# Nanobody side chains at the surface of an EthD protein

The target, an EthD domain-containing protein from Gilliamella: MIKLITLVKRKKTLSYQEFEDYWRNHHATLVNSQKEALGIYRYVQSVPLQDKKPGNAMRNSRGAPFFDYDGMAEIWWQSKEKMLNIRTSPEAKKAIQLLLDDENQFVDHSQSLIWYVTERTII

The starting binder, a nanobody: DVQLVESGGGLVQPGGSLRLSCAASGFTFGSYAMGWFRQAPGKEREFIGTINASGSKAWYAVSEKGRFTISRDNSKNTLYLQMNSLRPEDTAVYYCARITNTPGAEFHWYWGQGTLVTVSS

Computed backbone of the complex, before any changes:
Amino acid sequence: MIKLITLVKRKKTLSYQEFEDYWRNHHATLVNSQKEALGIYRYVQSVPLQDKKPGNAMRNSRGAPFFDYDGMAEIWWQSKEKMLNIRTSPEAKKAIQLLLDDENQFVDHSQSLIWYVTERTII
Amino acid sequence: DVQLVESGGGLVQPGGSLRLSCAASGFTFGSYAMGWFRQAPGKEREFIGTINASGSKAWYAVSEKGRFTISRDNSKNTLYLQMNSLRPEDTAVYYCARITNTPGAEFHWYWGQGTLVTVSS
Repeated sequence: MIKLITLVKRKKTLSYQEFEDYWRNHHATLVNSQKEALGIYRYVQSVPLQDKKPGNAMRNSRGAPFFDYDGMAEIWWQSKEKMLNIRTSPEAKKAIQLLLDDENQFVDHSQSLIWYVTERTII
Repeated sequence: DVQLVESGGGLVQPGGSLRLSCAASGFTFGSYAMGWFRQAPGKEREFIGTINASGSKAWYAVSEKGRFTISRDNSKNTLYLQMNSLRPEDTAVYYCARITNTPGAEFHWYWGQGTLVTVSS
């Protein structure tokens, strides 16, 4: 399994509610419609917990810095080969552009963090 | 059982207008976001747009040029697609879909059987 993690920062012109409605309803639908073209195995959107107290306590006890990302997206491929194949066909290239164009409606990419990981399952 | 039935398709001239309906049953309609898709002959199903559960906001695929409007009437359990300035390339089967995106639940679709729109002179 290969996973892409995105810590998402919304565009300054959007309230959190406007961002979350778009992301949950519209962008999620678009990603799902493109899953075959991109070979996506799994896609998950994580949103901040409304109760901030537990997260604040965790950060304070560790001396961790404050941050306020609006959410986290996770995309899985079954293998590195399947992930790298996202650039091999006209259908995949079109799907990539559709997702990027849609992200440009609600994501501030310059304030977002993106990286690939492999997983080690412990539990 | 979740059931979605599209209607209102037919033959229309280029430049014409058509309003599609999607009658929903088997679930609490006002609790779900809804979407429209279409599939032209020989092409993959294309995403048109979505509307939130209350109907207060609708969003459209970037390729749309403002010819289509999505709305809903939660008192009638009905989703609508208003299509204006129709072109021959809008000829397709149109599908409504229920979007299940509740935290902790699996994301999945429920589809209708579609309604055919033919745009030709």

The site is mostly helical, centred on target residues Asp21 to Ser33. The nanobody meets it with its framework and its three variable loops, CDR1 to CDR3. Numbering is sequential along each chain and follows no antibody scheme. All structures, and all effects on binding, are computed rather than measured.

## Step 1. Trp59Ile/Asn101Glu/Trp109Ser

Trp59Ile/Asn101Glu/Trp109Ser is predicted to be very harmful, so the starting design stays. In that design, CDR2's Trp59 lies against target Asp21, Tyr22, Asn25 and His26. In CDR3, Asn101 hydrogen-bonds to the backbone of target Arg24, and Trp109 to target Asn32. The variant cannot be placed reliably, so its contacts are unknown.

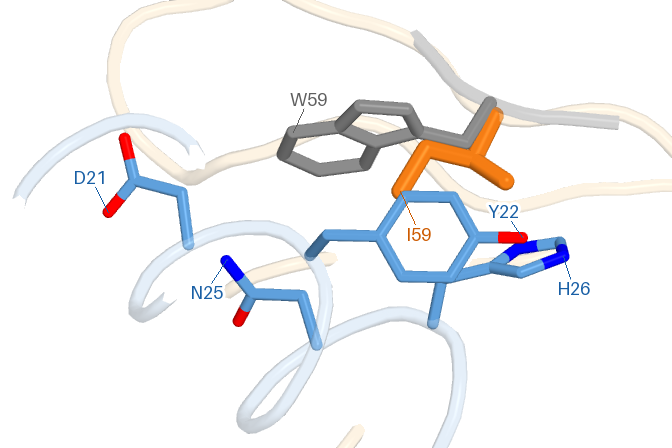
Trp59Ile overlaid on the earlier pose, with the old side chain gray, the new one orange, and target Asp21, Tyr22, Asn25 and His26 blue. Only one of the repeated predictions is pictured each time, with dashes for its possible hydrogen bonds; the description keeps to bonds found in a majority of the models.

## Step 2. Thr50His/Phe107Tyr/Trp109His

With Thr50His/Phe107Tyr/Trp109His, the model finds binding far less likely than for the start. CDR2's Thr50 originally hydrogen-bonds to target His26, while CDR3's Phe107 rests on target Ala28 and Asn32. Histidine may be too bulky at position 50, but there is no dependable structure to check.

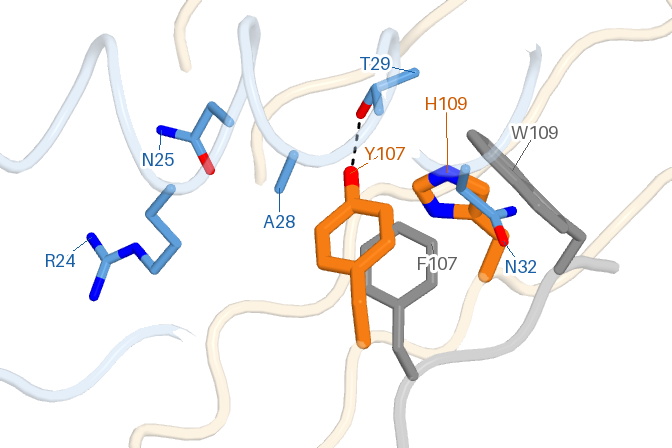
Phe107Tyr/Trp109His near target Ala28, Thr29 and Asn32.

## Step 3. Trp59Phe/Asn101Arg/Phe107Leu

Trp59Phe/Asn101Arg/Phe107Leu is also much less likely to bind, by the model. Two aromatic side chains shrink, and a positive charge replaces the amide that bonds to target Arg24. Repulsion between the arginines is plausible, though the variant's placement is uncertain.

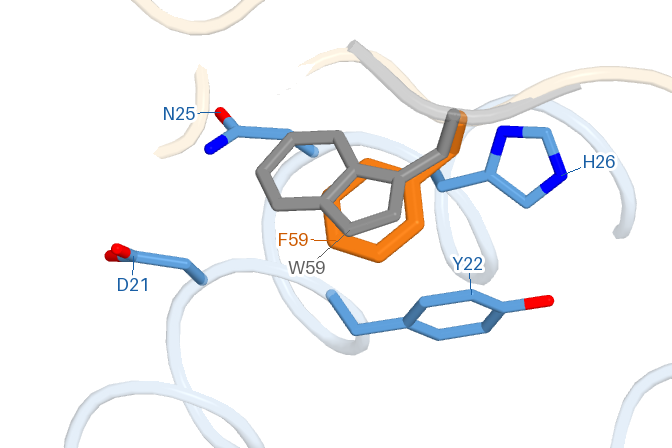
Trp59Phe overlaid on the earlier pose, beside target Asp21, Tyr22, Asn25 and His26.

## Step 4. Thr50Pro/Asn52Asp/Phe107Met

For Thr50Pro/Asn52Asp/Phe107Met, the predicted harm is large. Proline lacks the hydroxyl that bonds to target His26, and CDR2's Asn52, which grazes target Asn25, becomes acidic. Methionine replaces the ring beside target Ala28. No trustworthy complex emerges to show which change matters.

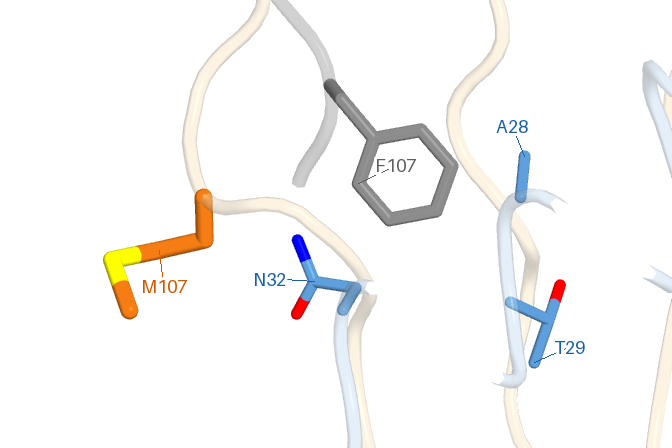
Phe107Met overlaid on the earlier pose, beside target Ala28, Thr29 and Asn32.

## Step 5. Trp109Leu

Trp109Leu is predicted to be very helpful and gives the best design so far. The CDR3 tryptophan presses against target Thr29 and Asn32 and hydrogen-bonds to the latter, whereas leucine only brushes them. These reduced contacts do not explain the gain. Perhaps a smaller nonpolar side chain lets the rest of the binder settle better against the helix.

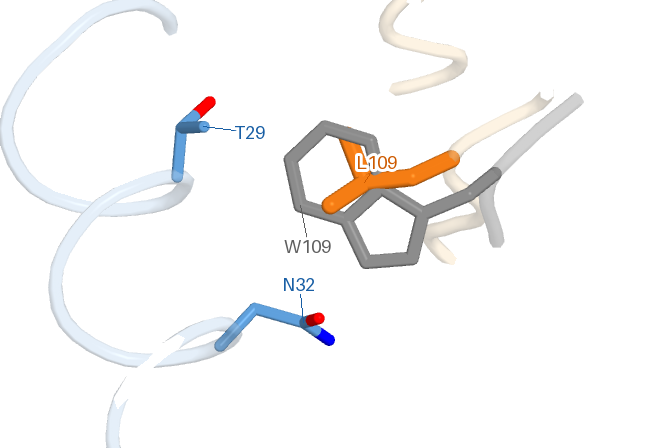
Trp109Leu beside target Thr29 and Asn32.

## Step 6. Thr50Val/Asn52His/Leu109Phe

Adding Thr50Val/Asn52His/Leu109Phe to the Leu109 design makes binding far less likely in the model. Val50 touches target Asn25 and His26 but cannot keep threonine's hydrogen bond. His52 reaches target Asp21, and Phe109 meets target Thr29. Meanwhile, binder Ala33, Phe37 and Ile99 lose contact with target Asn25, Ser33 and Thr29, respectively. New contacts in one place can come with losses in another.

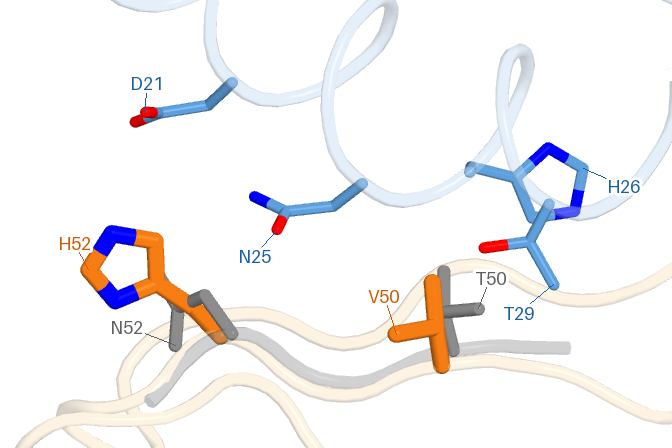
Thr50Val/Asn52His with target Asp21, Asn25, His26 and Thr29.

## Step 7. Thr50Ile/Asn101Asp/Leu109Glu

Thr50Ile/Asn101Asp/Leu109Glu is strongly harmful in the prediction, which yields no reliable arrangement. Neither isoleucine nor aspartate has a side-chain hydrogen-bond donor, which may cost the bonds to target His26 and the Arg24 backbone. Glutamate also brings a charge near target Thr29.

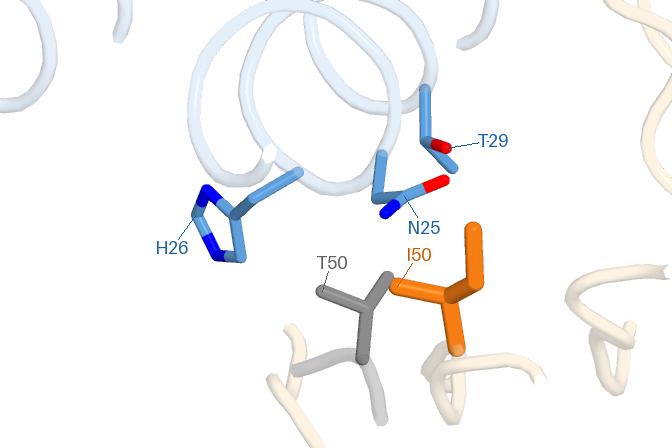
Thr50Ile beside target Asn25, His26 and Thr29.

## Step 8. Ile99Thr/Asn101Glu/Leu109Trp

The Ile99Thr/Asn101Glu/Leu109Trp variant is far less likely to bind, by the model. It shrinks CDR3's Ile99, which rests on target Thr29, and replaces the amide facing target Arg24. Its own contacts are unresolved, but undoing step 5 probably contributes to the loss.

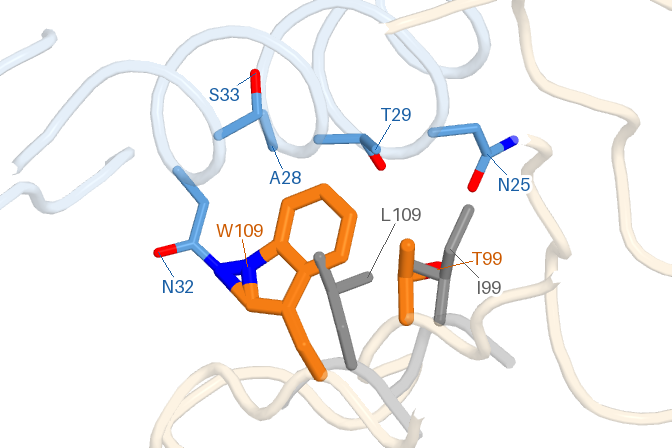
Ile99Thr/Leu109Trp near target Asn25, Thr29 and Asn32.

## Step 9. Thr50Val

Thr50Val alone is predicted to be harmful. Valine has nearly threonine's shape, with a methyl in place of the hydroxyl. It still touches target His26 and trades target Thr29 for Asn25, but the hydrogen bond disappears, as do contacts made by binder Ala33, Phe37 and Val62. The hydroxyl therefore seems to help position the wider interface.

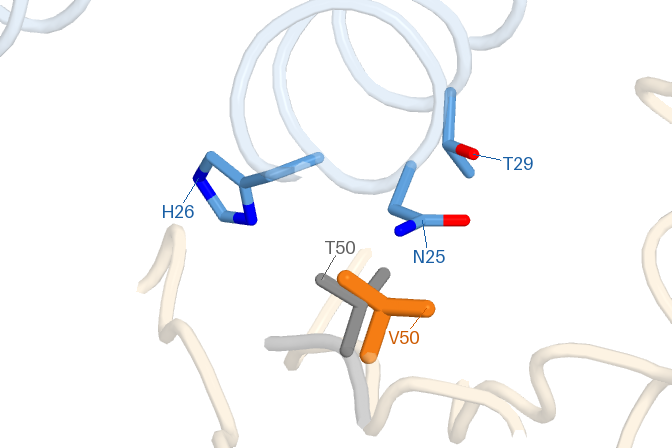
Thr50Val beside target Asn25, His26 and Thr29.

## Step 10. Ala33Leu/Trp59Asn/Asn101Gln

Ala33Leu/Trp59Asn/Asn101Gln sharply lowers the modelled likelihood of binding, so Trp109Leu remains the only change kept. CDR1's Ala33 grows beside target Asn25, the broad ring over target Tyr22 and His26 goes, and the amide facing target Arg24 lengthens. Without a credible structure, the cause stays open.

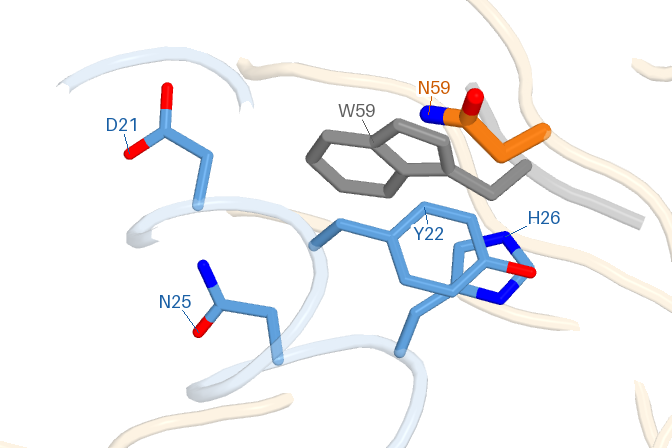
Trp59Asn with target Asp21, Tyr22, Asn25 and His26.

## Step 11. Ala33Trp

Ala33Trp is predicted to be helpful and joins Leu109 in the best design so far. Alanine touches only target Asn25, while tryptophan also covers target Asp21, taking that contact over from binder Trp59. Binder Asn101 gains a hydrogen bond from its own backbone to target Arg24. Framework Phe47 replaces Phe37 against target Ser33, and Thr50 leaves target Thr29. The large ring may fill space that alanine leaves empty.

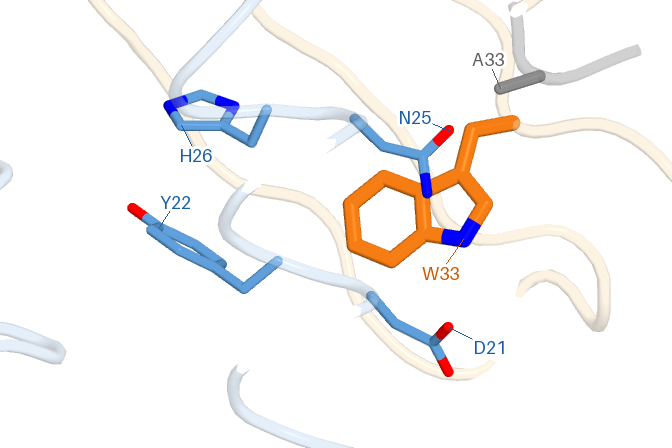
Ala33Trp with target Asp21, Tyr22, Asn25 and His26.

## Step 12. Trp33Tyr/Ile99Thr/Asn101Leu

With Trp33Tyr/Ile99Thr/Asn101Leu, the model makes binding much less likely and settles on no clear complex. Binder Ile99 only skims target Asn25 and Thr29 beforehand. Likelier causes are the smaller ring at position 33 and leucine's inability to form a side-chain hydrogen bond with target Arg24, though neither is isolated.

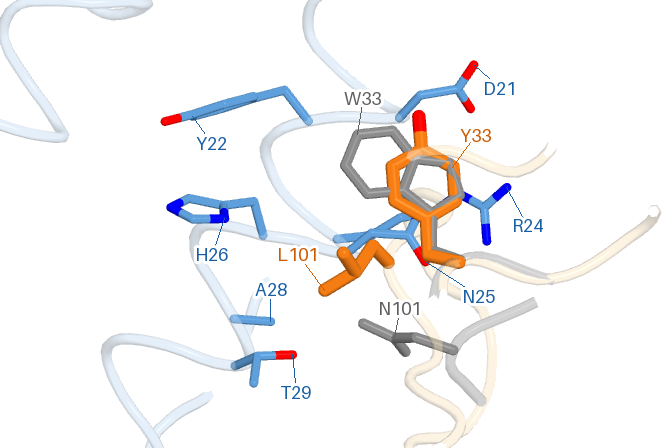
Trp33Tyr/Asn101Leu overlaid on the earlier pose, near target Asp21, Arg24 and Asn25.

## Step 13. Trp33Gln

Trp33Gln is predicted to do great harm. Glutamine hydrogen-bonds to the backbone of target Asn25 but gives up target Asp21. Binder Trp59 and Phe37 regain contacts, while Phe47 loses target Ser33 and Thr50 loses its bond to target His26. A new hydrogen bond apparently cannot replace tryptophan's broad surface.

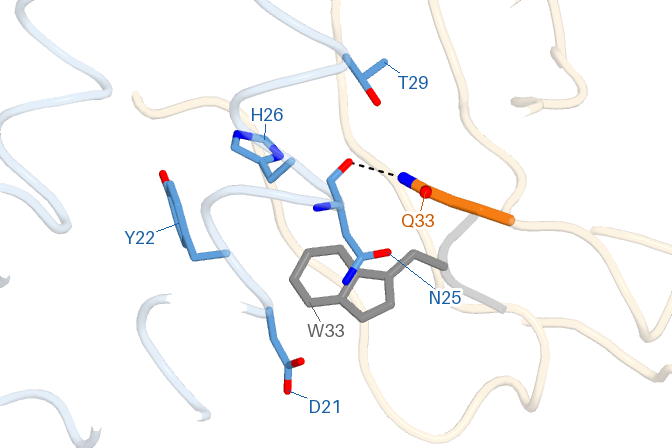
Trp33Gln near target Asp21, Asn25 and His26.

## Step 14. Trp33His/Thr102Trp/Pro103Gln

Trp33His/Thr102Trp/Pro103Gln leaves the binder far less likely to bind, by the model. Histidine bonds to target Asn25 but leaves Asp21, and binder Thr50 again loses target His26. The new CDR3 residues only graze target Arg24, and framework Glu44 comes near the like-charged target Glu91. The resemblance to step 13 suggests that position 33 is partly responsible.

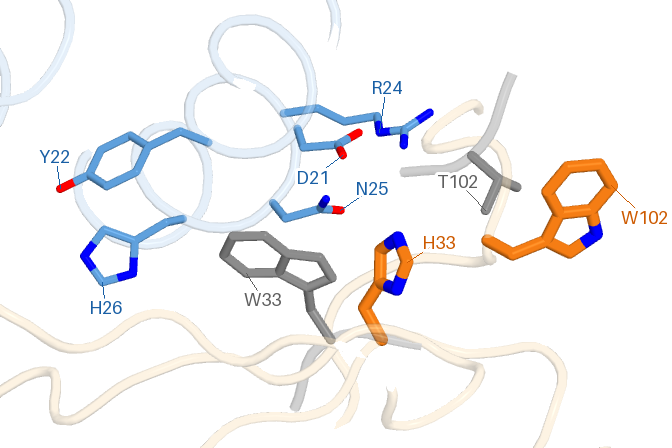
Trp33His/Thr102Trp near target Asp21, Arg24 and Asn25.

## Step 15. Trp33Tyr/Trp59Ser/Phe107Ile

Trp33Tyr/Trp59Ser/Phe107Ile is predicted to be harmful, so the step 11 design stands. Tyr33 keeps the contacts with target Asp21 and Asn25, and Ser59 those with target Tyr22 and His26. Ile107 retains target Ala28 but loses Thr29 and Asn32. All three side chains are smaller and may bury less surface.

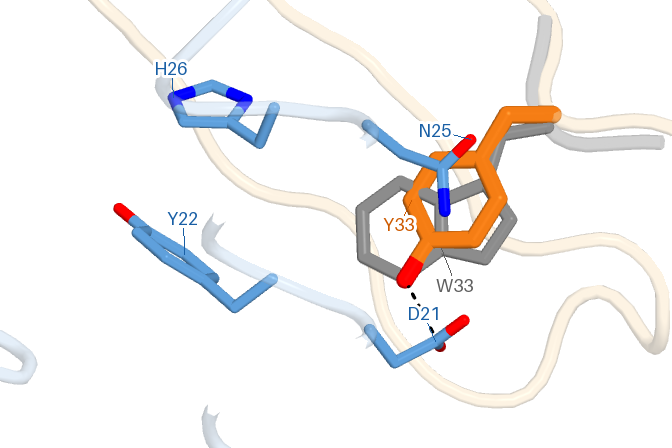
Trp33Tyr with target Asp21, Tyr22, Asn25 and His26.

## Step 16. Thr102Glu/Pro103Glu/Phe107Leu

Thr102Glu/Pro103Glu/Phe107Leu is more likely to bind, by the model, and all three changes are kept. Glu102 brushes target Arg24, as threonine does, and Glu103 lightly meets target Val47, where proline has no steady contact. Leu107 keeps target Asn32 but leaves Ala28 and Thr29, while binder Ile99 settles against target Asn25. Negative charge near target Arg24 might help, but no salt bridge appears and no single change can take the credit.

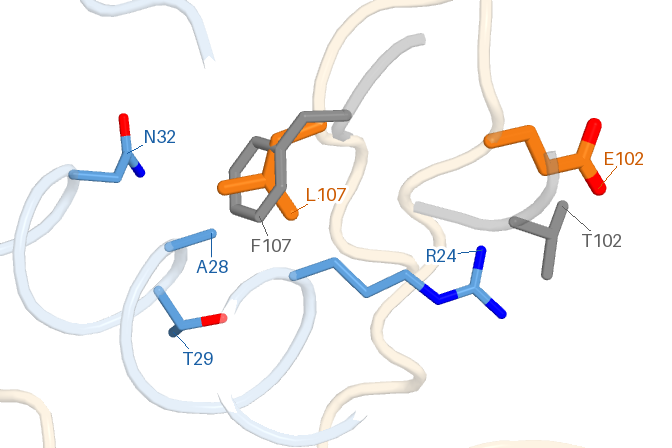
Thr102Glu/Phe107Leu with target Arg24, Ala28, Thr29 and Asn32.

## What the target wants from a binder

The best design overall: DVQLVESGGGLVQPGGSLRLSCAASGFTFGSYWMGWFRQAPGKEREFIGTINASGSKAWYAVSEKGRFTISRDNSKNTLYLQMNSLRPEDTAVYYCARITNEEGAELHLYWGQGTLVTVSS

It carries Ala33Trp/Thr102Glu/Pro103Glu/Phe107Leu/Trp109Leu. By the model, it is far more likely to bind than the start, and its interface is predicted with confidence.

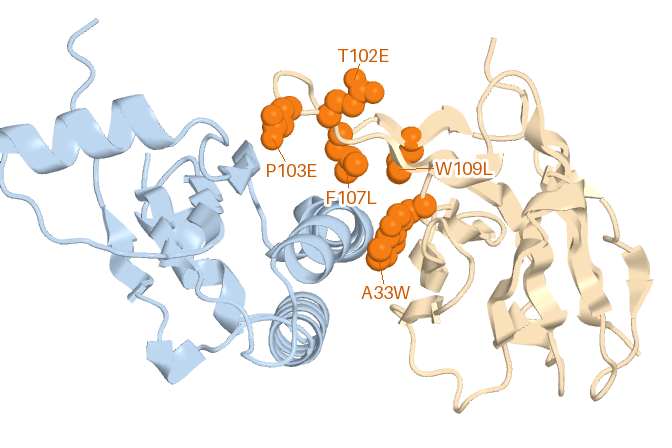
The final complex, with the target pale blue, the binder pale orange and the side chains that differ from the start as orange spheres.

The predictions favor broad aromatic cover of the target helix: binder Trp33 over target Asp21, Tyr22, Asn25 and His26, Trp59 on target Tyr22 and His26, and framework Phe37 and Phe47 around target Thr29. They also favor small polar residues at two points, Thr50 bonding to target His26 and Asn101 to target Arg24, although position 101 is never changed alone. Leucine is preferred to tryptophan at binder position 109, while Leu107, Glu102 and Glu103 are supported only as a group.

The clearest things to avoid, by these predictions, are losing the hydroxyl at binder position 50, placing a small or polar residue at 33, and keeping tryptophan at 109.